# A nanobody against a DUF3224 family protein

The target is a DUF3224 family protein from Burkholderiales, possibly a single domain of it: MLAFGTVKLKGMDEKFDQNTGLTRSLVNHRYNGDIDAEARFECLTYAPCANTASFVGLEYLSGRIGGRTGGFILQHVGSIKAGRYESTLNVLSGSGTGDLAGIRGHGCTTWDGGAEQSSQVLLEYTFE

The starting binder is a 125-residue nanobody: QVQLQESGGGLVQAGGSLRLSCAASGRTIYDYAMGWFRQAPGKEREFVAAISRAGLFAKYVDSVKGRFTISRDNSKNTVYLEMNSLKPEDTAVYYCGAITYVSFSNVKPEDVDYWGQGTQVTVSS

Modelled complex:
Amino acid sequence: MLAFGTVKLKGMDEKFDQNTGLTRSLVNHRYNGDIDAEARFECLTYAPCANTASFVGLEYLSGRIGGRTGGFILQHVGSIKAGRYESTLNVLSGSGTGDLAGIRGHGCTTWDGGAEQSSQVLLEYTFE
Amino acid sequence: QVQLQESGGGLVQAGGSLRLSCAASGRTIYDYAMGWFRQAPGKEREFVAAISRAGLFAKYVDSVKGRFTISRDNSKNTVYLEMNSLKPEDTAVYYCGAITYVSFSNVKPEDVDYWGQGTQVTVSS
Repeated sequence: MLAFGTVKLKGMDEKFDQNTGLTRSLVNHRYNGDIDAEARFECLTYAPCANTASFVGLEYLSGRIGGRTGGFILQHVGSIKAGRYESTLNVLSGSGTGDLAGIRGHGCTTWDGGAEQSSQVLLEYTFE
Repeated sequence: QVQLQESGGGLVQAGGSLRLSCAASGRTIYDYAMGWFRQAPGKEREFVAAISRAGLFAKYVDSVKGRFTISRDNSKNTVYLEMNSLKPEDTAVYYCGAITYVSFSNVKPEDVDYWGQGTQVTVSS
């Protein structure tokens, strides 16, 4: 099954740690489209120079995908380069709740630095 | 220790536009969330706008939404405030600030770790 949608940043806390050079962020997301959900993304970011960063994080989504209601966790591994944001996504096995119990999947997000603070998401998913 | 220097202030008629710049030295601004604050005579310094480290999220005080835009160019170590449709109540000294820890739900002057020297903006009616 394929889900296509958009992701907007709705809120953020961020803290830079000068001892490690890492930034810890808590980000609120809103998914729209085939994924219709509120989400909370916790990530660590390392930025070795201007406009270049690597990040990892876990995102809890609560809402609806393809007409099924529940929650699940997406793992993100991604980068920011020259204002472009992209990540690889994996659904964490066993994280599905409600009608999303047994969800598995993988996908990606991209954002090209346009004026809208919105990225595109594509998720391929199945149920066990 | 980052040093911040604002520029671009001046006198402008109501309805006009200004672009403020905040140039940083000593350290890259990519380590910080960046904010603009303002202080009118006889008033406390207030939050105007803030932008996250990567530039992916920005927050504004309600009175400037739709008129002001914060942006950053980390390669130039500079933060900007584009001010359009200026009103006499926008008259103030504008300060840029660097913030190590920010909660965008409530950005306050007390959150700022390093301040610039300020630039005067005067809007005549």

The site centres on a target strand running from Leu9 to Phe16. The binder's CDR3 lies along it, making backbone-to-backbone hydrogen bonds with Met12, Glu14 and Phe16. CDR2 touches the same strand and reaches the target's Thr23, Tyr85 and Trp111, while CDR1 meets Phe16 and the loop at Ala47. Numbering is sequential along each chain, not an antibody scheme.

All structures and binding outcomes here are computed predictions, not experimental measurements. Each mutant is built on and compared with the reference, the best design up to that point.

## A33M

A33M, in CDR1, is expected to reduce affinity sharply. The binder's Ala33 only grazes the target's Glu14. Methionine packs against it, but the binder's Arg53 and Val102 stop doing so, which suggests that the larger side chain crowds out useful neighbours. The starting design remains the reference.

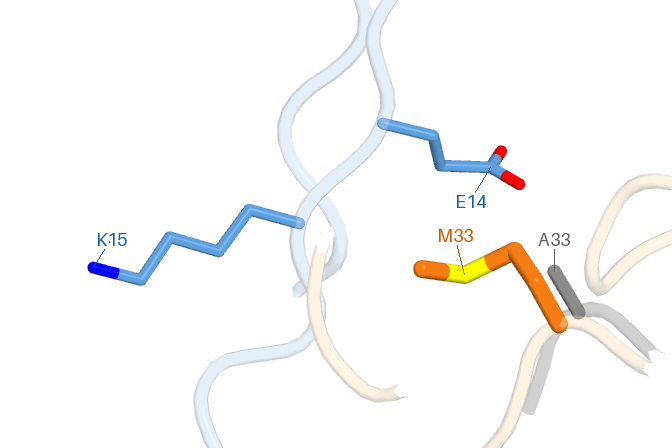
A33M beside the target's Glu14 and Lys15, with the old side chain in gray, the new one in orange and target residues in blue. The close-ups each come from a single predicted structure, whose polar contacts are dashed; only those that persist from model to model count as bonds in the text.

## D31R

With D31R, in CDR1, predicted affinity increases. Arginine packs on the target's Phe16, as aspartate did, and also hydrogen-bonds to the backbone of Ala47. The binder's Tyr32, Asn74 and Thr100 gain contacts with Phe16, Ala50 and Gln18 respectively, though its Arg53 loses a hydrogen bond to Thr23. A long cationic side chain plausibly suits an aromatic neighbour better than a carboxylate does. This mutant becomes the reference.

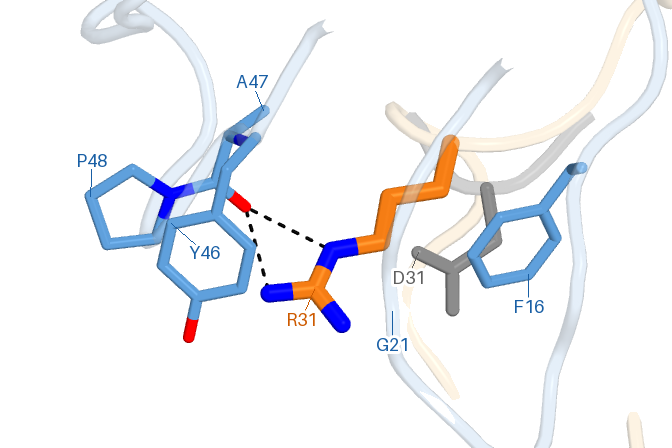
D31R with the target's Phe16, Ala47 and Pro48.

## F57Q

F57Q, in CDR2, is predicted to be damaging. The binder's Phe57 covers the target strand from Leu9 through Met12, whereas glutamine touches only the two ends of that stretch. A broad ring probably fits better over Gly11, which has no side chain. Phe57 stays.

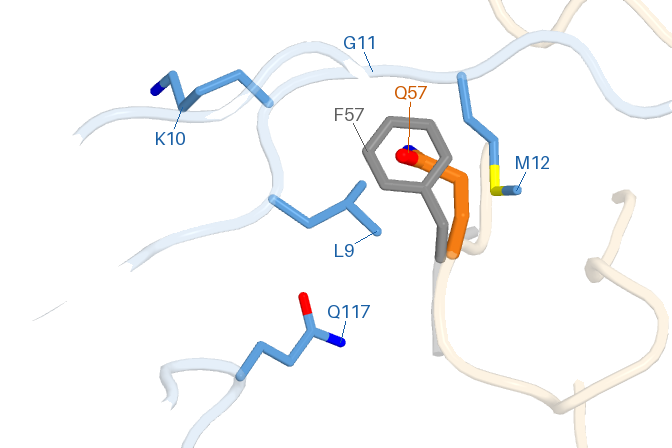
F57Q against the target's Leu9, Lys10, Gly11 and Met12.

## Y30N, A33P and F57W

Combining Y30N, A33P and F57W lowers predicted affinity steeply. In the reference, the binder's Tyr30 lies along the target's Ala47 to Ala50 loop and hydrogen-bonds to the backbone of Pro48; asparagine merely brushes that loop. Pro33 presses on the target's Glu14, and Trp57 misses Met12. Any of these could contribute, and none is kept.

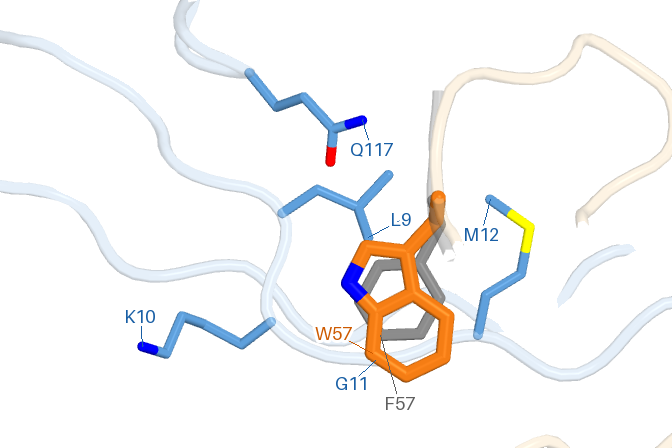
F57W with the target strand from Leu9 to Met12.

## F57Y

F57Y alone is predicted to be tolerated, with no clear gain. Tyrosine keeps all of phenylalanine's packing and adds a hydrogen bond to the backbone of the target's Lys10, while the binder's Thr100 loses touch with Gln18. The six-membered ring seems to matter more than the hydroxyl. The reference is unchanged.

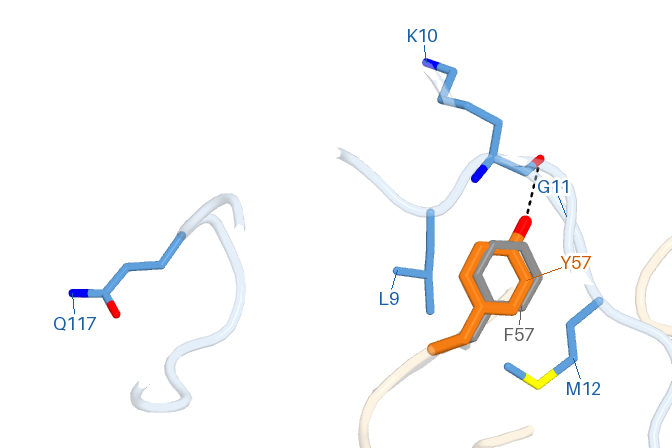
F57Y beside the target's Leu9, Lys10, Gly11 and Met12.

## Y30R

Predicted affinity decreases with Y30R, in CDR1. Arginine hydrogen-bonds to the backbone of the target's Ala47 and Pro48, but packs only on Cys49, where tyrosine covered the whole stretch. The binder's Arg31 also loses its bond to Ala47. Polar contacts apparently cannot replace the ring's coverage, even though the binder's Arg53 gains a salt bridge to Glu14. Tyr30 is retained.

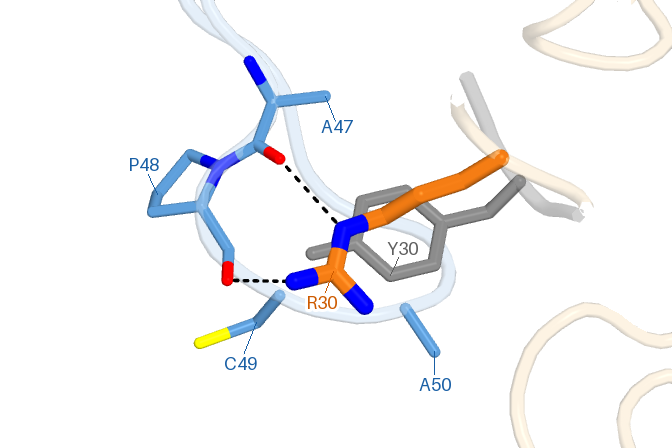
Y30R at the target loop from Ala47 to Ala50.

## Y30R, L56T and S103H

Y30R together with L56T and S103H is expected to reduce affinity. The binder's Arg30 behaves as before. Thr56 still touches the target's Trp111 but lacks the backbone hydrogen bond that Leu56 made to Gln117, and His103 keeps serine's bond to Asp13 while adding packing. Y30R alone could account for the decline, so we learn little about the other two. All three are dropped.

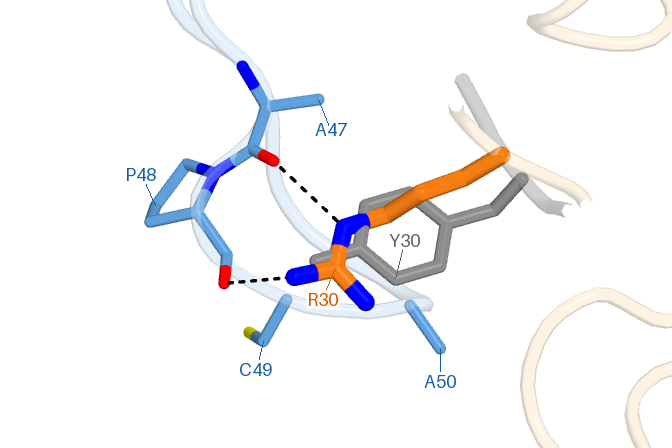
Y30R, from the triple mutant, with the target's Ala47, Pro48, Cys49 and Ala50.

## Y101N

Y101N, in CDR3, is predicted to be advantageous. Asparagine packs on the target's Lys15, as tyrosine did, and its compact amide adds a hydrogen bond to the backbone of Phe16. The binder's Thr100 trades its own backbone bond to Phe16 for packing, and Arg53 forms a salt bridge with Glu14. A short polar side chain seems well matched to this strand edge. The mutant also loses Arg31's bond to the target's Ala47, so that bond looks dispensable. This is the new reference.

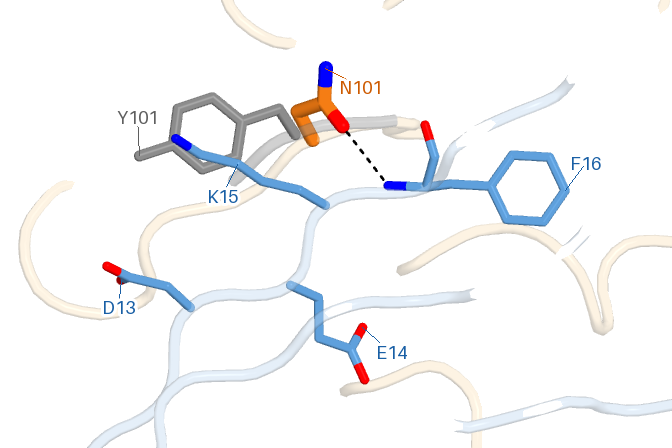
Y101N alongside the target's Asp13, Glu14, Lys15 and Phe16.

## V102I

V102I, in CDR3, leaves predicted affinity about the same. Both β-branched residues pair with the backbone of the target's Glu14 and pack against it, and the extra carbon finds no new partner. The reference keeps valine.

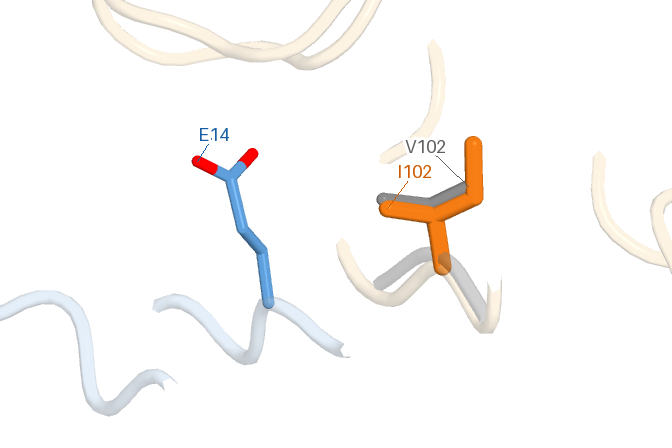
V102I next to the target's Glu14.

## L56F, T100Y and V102I

Together, L56F, T100Y and V102I are expected to enhance affinity. The binder's Phe56 extends leucine's contacts with the target's Tyr85 and Trp111 to Ile80, as suits a large ring on a hydrophobic patch. Tyr100 restores the backbone bond to Phe16, and both packs on and hydrogen-bonds to Gln18. Ile102 keeps valine's contacts. Since V102I was neutral alone, the gain probably comes from one or both aromatics. All three changes enter the reference.

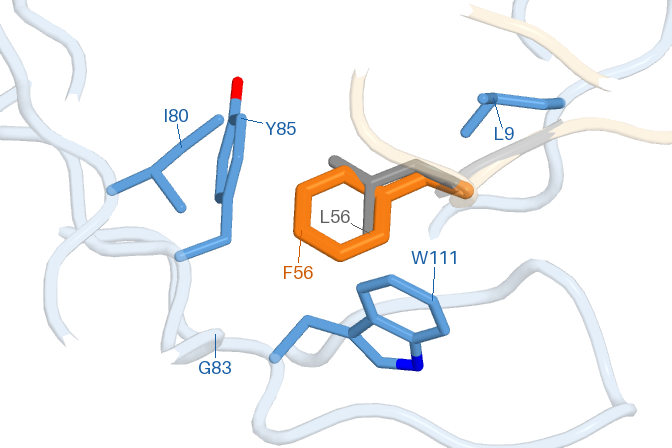
L56F among the target's Leu9, Ile80, Tyr85 and Trp111.

## A58Q

A58Q, in CDR2, is predicted to be neutral. The binder's Ala58 has no lasting contact, and glutamine reaches out to hydrogen-bond with the target's Gln117. Such a peripheral bond may do little more than replace bonds to water. The change is not adopted.

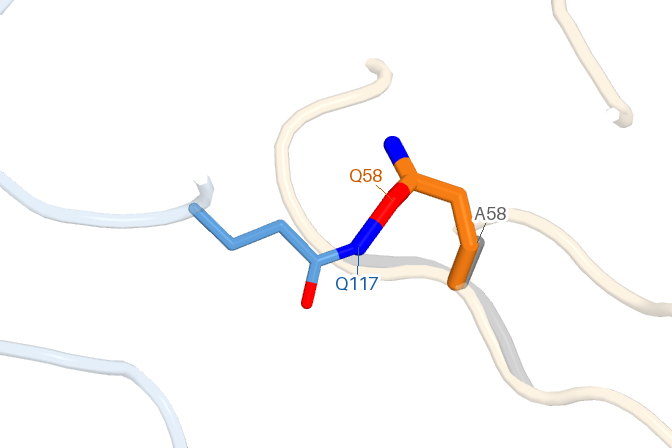
A58Q near the target's Gln117.

## F56Y, I102F and S103R

For F56Y with I102F and S103R, predicted affinity decreases markedly. The binder's Tyr56 hydrogen-bonds to the backbone of the target's Gly83 but leaves Trp111. Phe102 keeps its backbone bond to Glu14 without packing there, and Arg103, despite its complementary charge, touches Asp13 without serine's hydrogen bond. Each change gives something up, so the cause cannot be isolated. The reference stands.

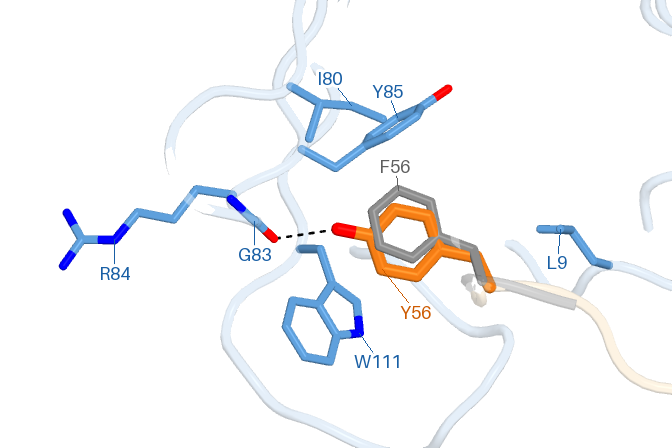
F56Y with the target's Ile80, Gly83, Tyr85 and Trp111.

## Y30I, Y100F and I102Y

The mutant carrying Y30I, Y100F and I102Y is predicted to be severely damaging to binding. The binder's Ile30 touches only Ala47 of the target loop, Phe100 lacks the hydroxyl to bond with Gln18, and Asn101 loses its bond to Phe16. Tyr102 retains isoleucine's contacts. The lost loop coverage echoes Y30R, but may be only part of the explanation. Nothing is carried forward.

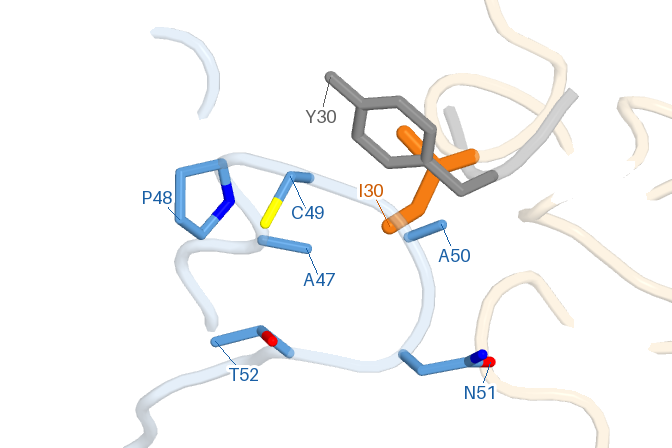
Y30I beside the target's Ala47, Pro48, Cys49 and Ala50.

## R31V, A54E and F104I

R31V, A54E and F104I in combination are expected to reduce affinity greatly. The binder's Val31 still meets the target's Phe16, Ile104 still pairs with Met12, and Glu54 packs on Ile80, which alanine hardly reached. Elsewhere, the binder's Arg53, Asn74 and Ile102 lose packing on Phe16, Ala50 and Glu14 respectively. A carboxylate against a hydrophobic residue may be costly, but the contacts single out no culprit. The mutant is set aside.

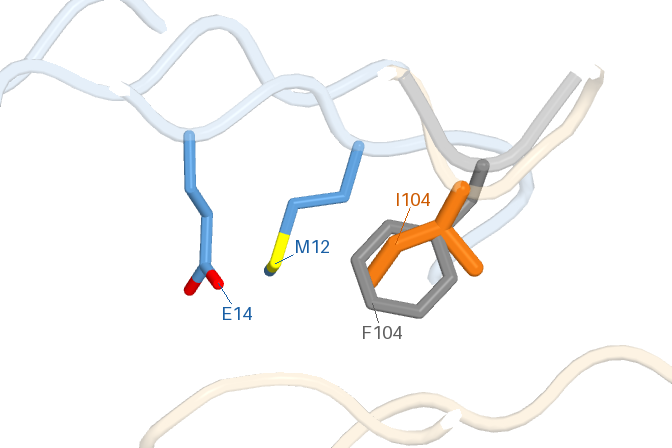
F104I with the target's Met12 and Glu14.

## F104Y

F104Y, in CDR3, makes no real difference to predicted affinity. Tyrosine preserves the backbone bond and packing with the target's Met12, and adds packing and a hydrogen bond with Glu14. The contacts do not explain why this brings no benefit. Phe104 stays.

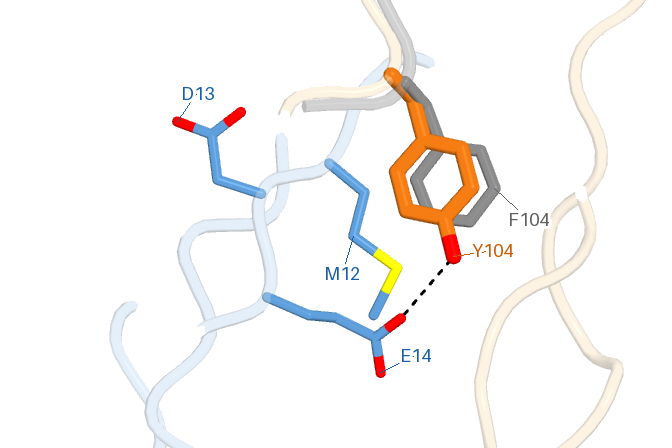
F104Y beside the target's Met12, Asp13 and Glu14.

## What this target wants from a binder

The best design carries D31R, L56F, T100Y, Y101N and V102I. Its interface is modelled with confidence, and its predicted affinity is far above that of the start.

Its sequence is: QVQLQESGGGLVQAGGSLRLSCAASGRTIYRYAMGWFRQAPGKEREFVAAISRAGFFAKYVDSVKGRFTISRDNSKNTVYLEMNSLKPEDTAVYYCGAIYNISFSNVKPEDVDYWGQGTQVTVSS

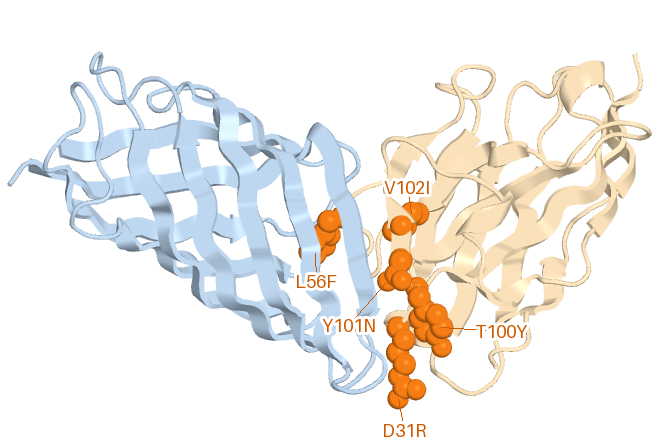
The final complex, with the target in pale blue, the binder in pale orange and side chains that differ from the start as orange spheres.

The predictions favor a CDR3 that pairs with the target's Met12 to Phe16 strand. Along it, the best design has Tyr100 reaching Gln18, a small amide at 101, valine or isoleucine at 102, Ser103 bonding to Asp13, and phenylalanine or tyrosine at 104.

Around that core, they favor aromatic coverage: the binder's Tyr30 on the Ala47 to Ala50 loop, phenylalanine or tyrosine at 57 over Leu9 to Met12, and probably Phe56 on Ile80, Tyr85 and Trp111. Arginine is preferred to aspartate at binder position 31, beside the target's Phe16, while the binder's Arg53, never varied, engages Glu14.

They disfavor extra bulk at binder position 33 and replacing the rings at 30 or 57 with flexible polar side chains. Added hydrogen bonds at 57, 58 and 104 bring no predicted gain, so new polar contacts are a poor reason to give up existing packing.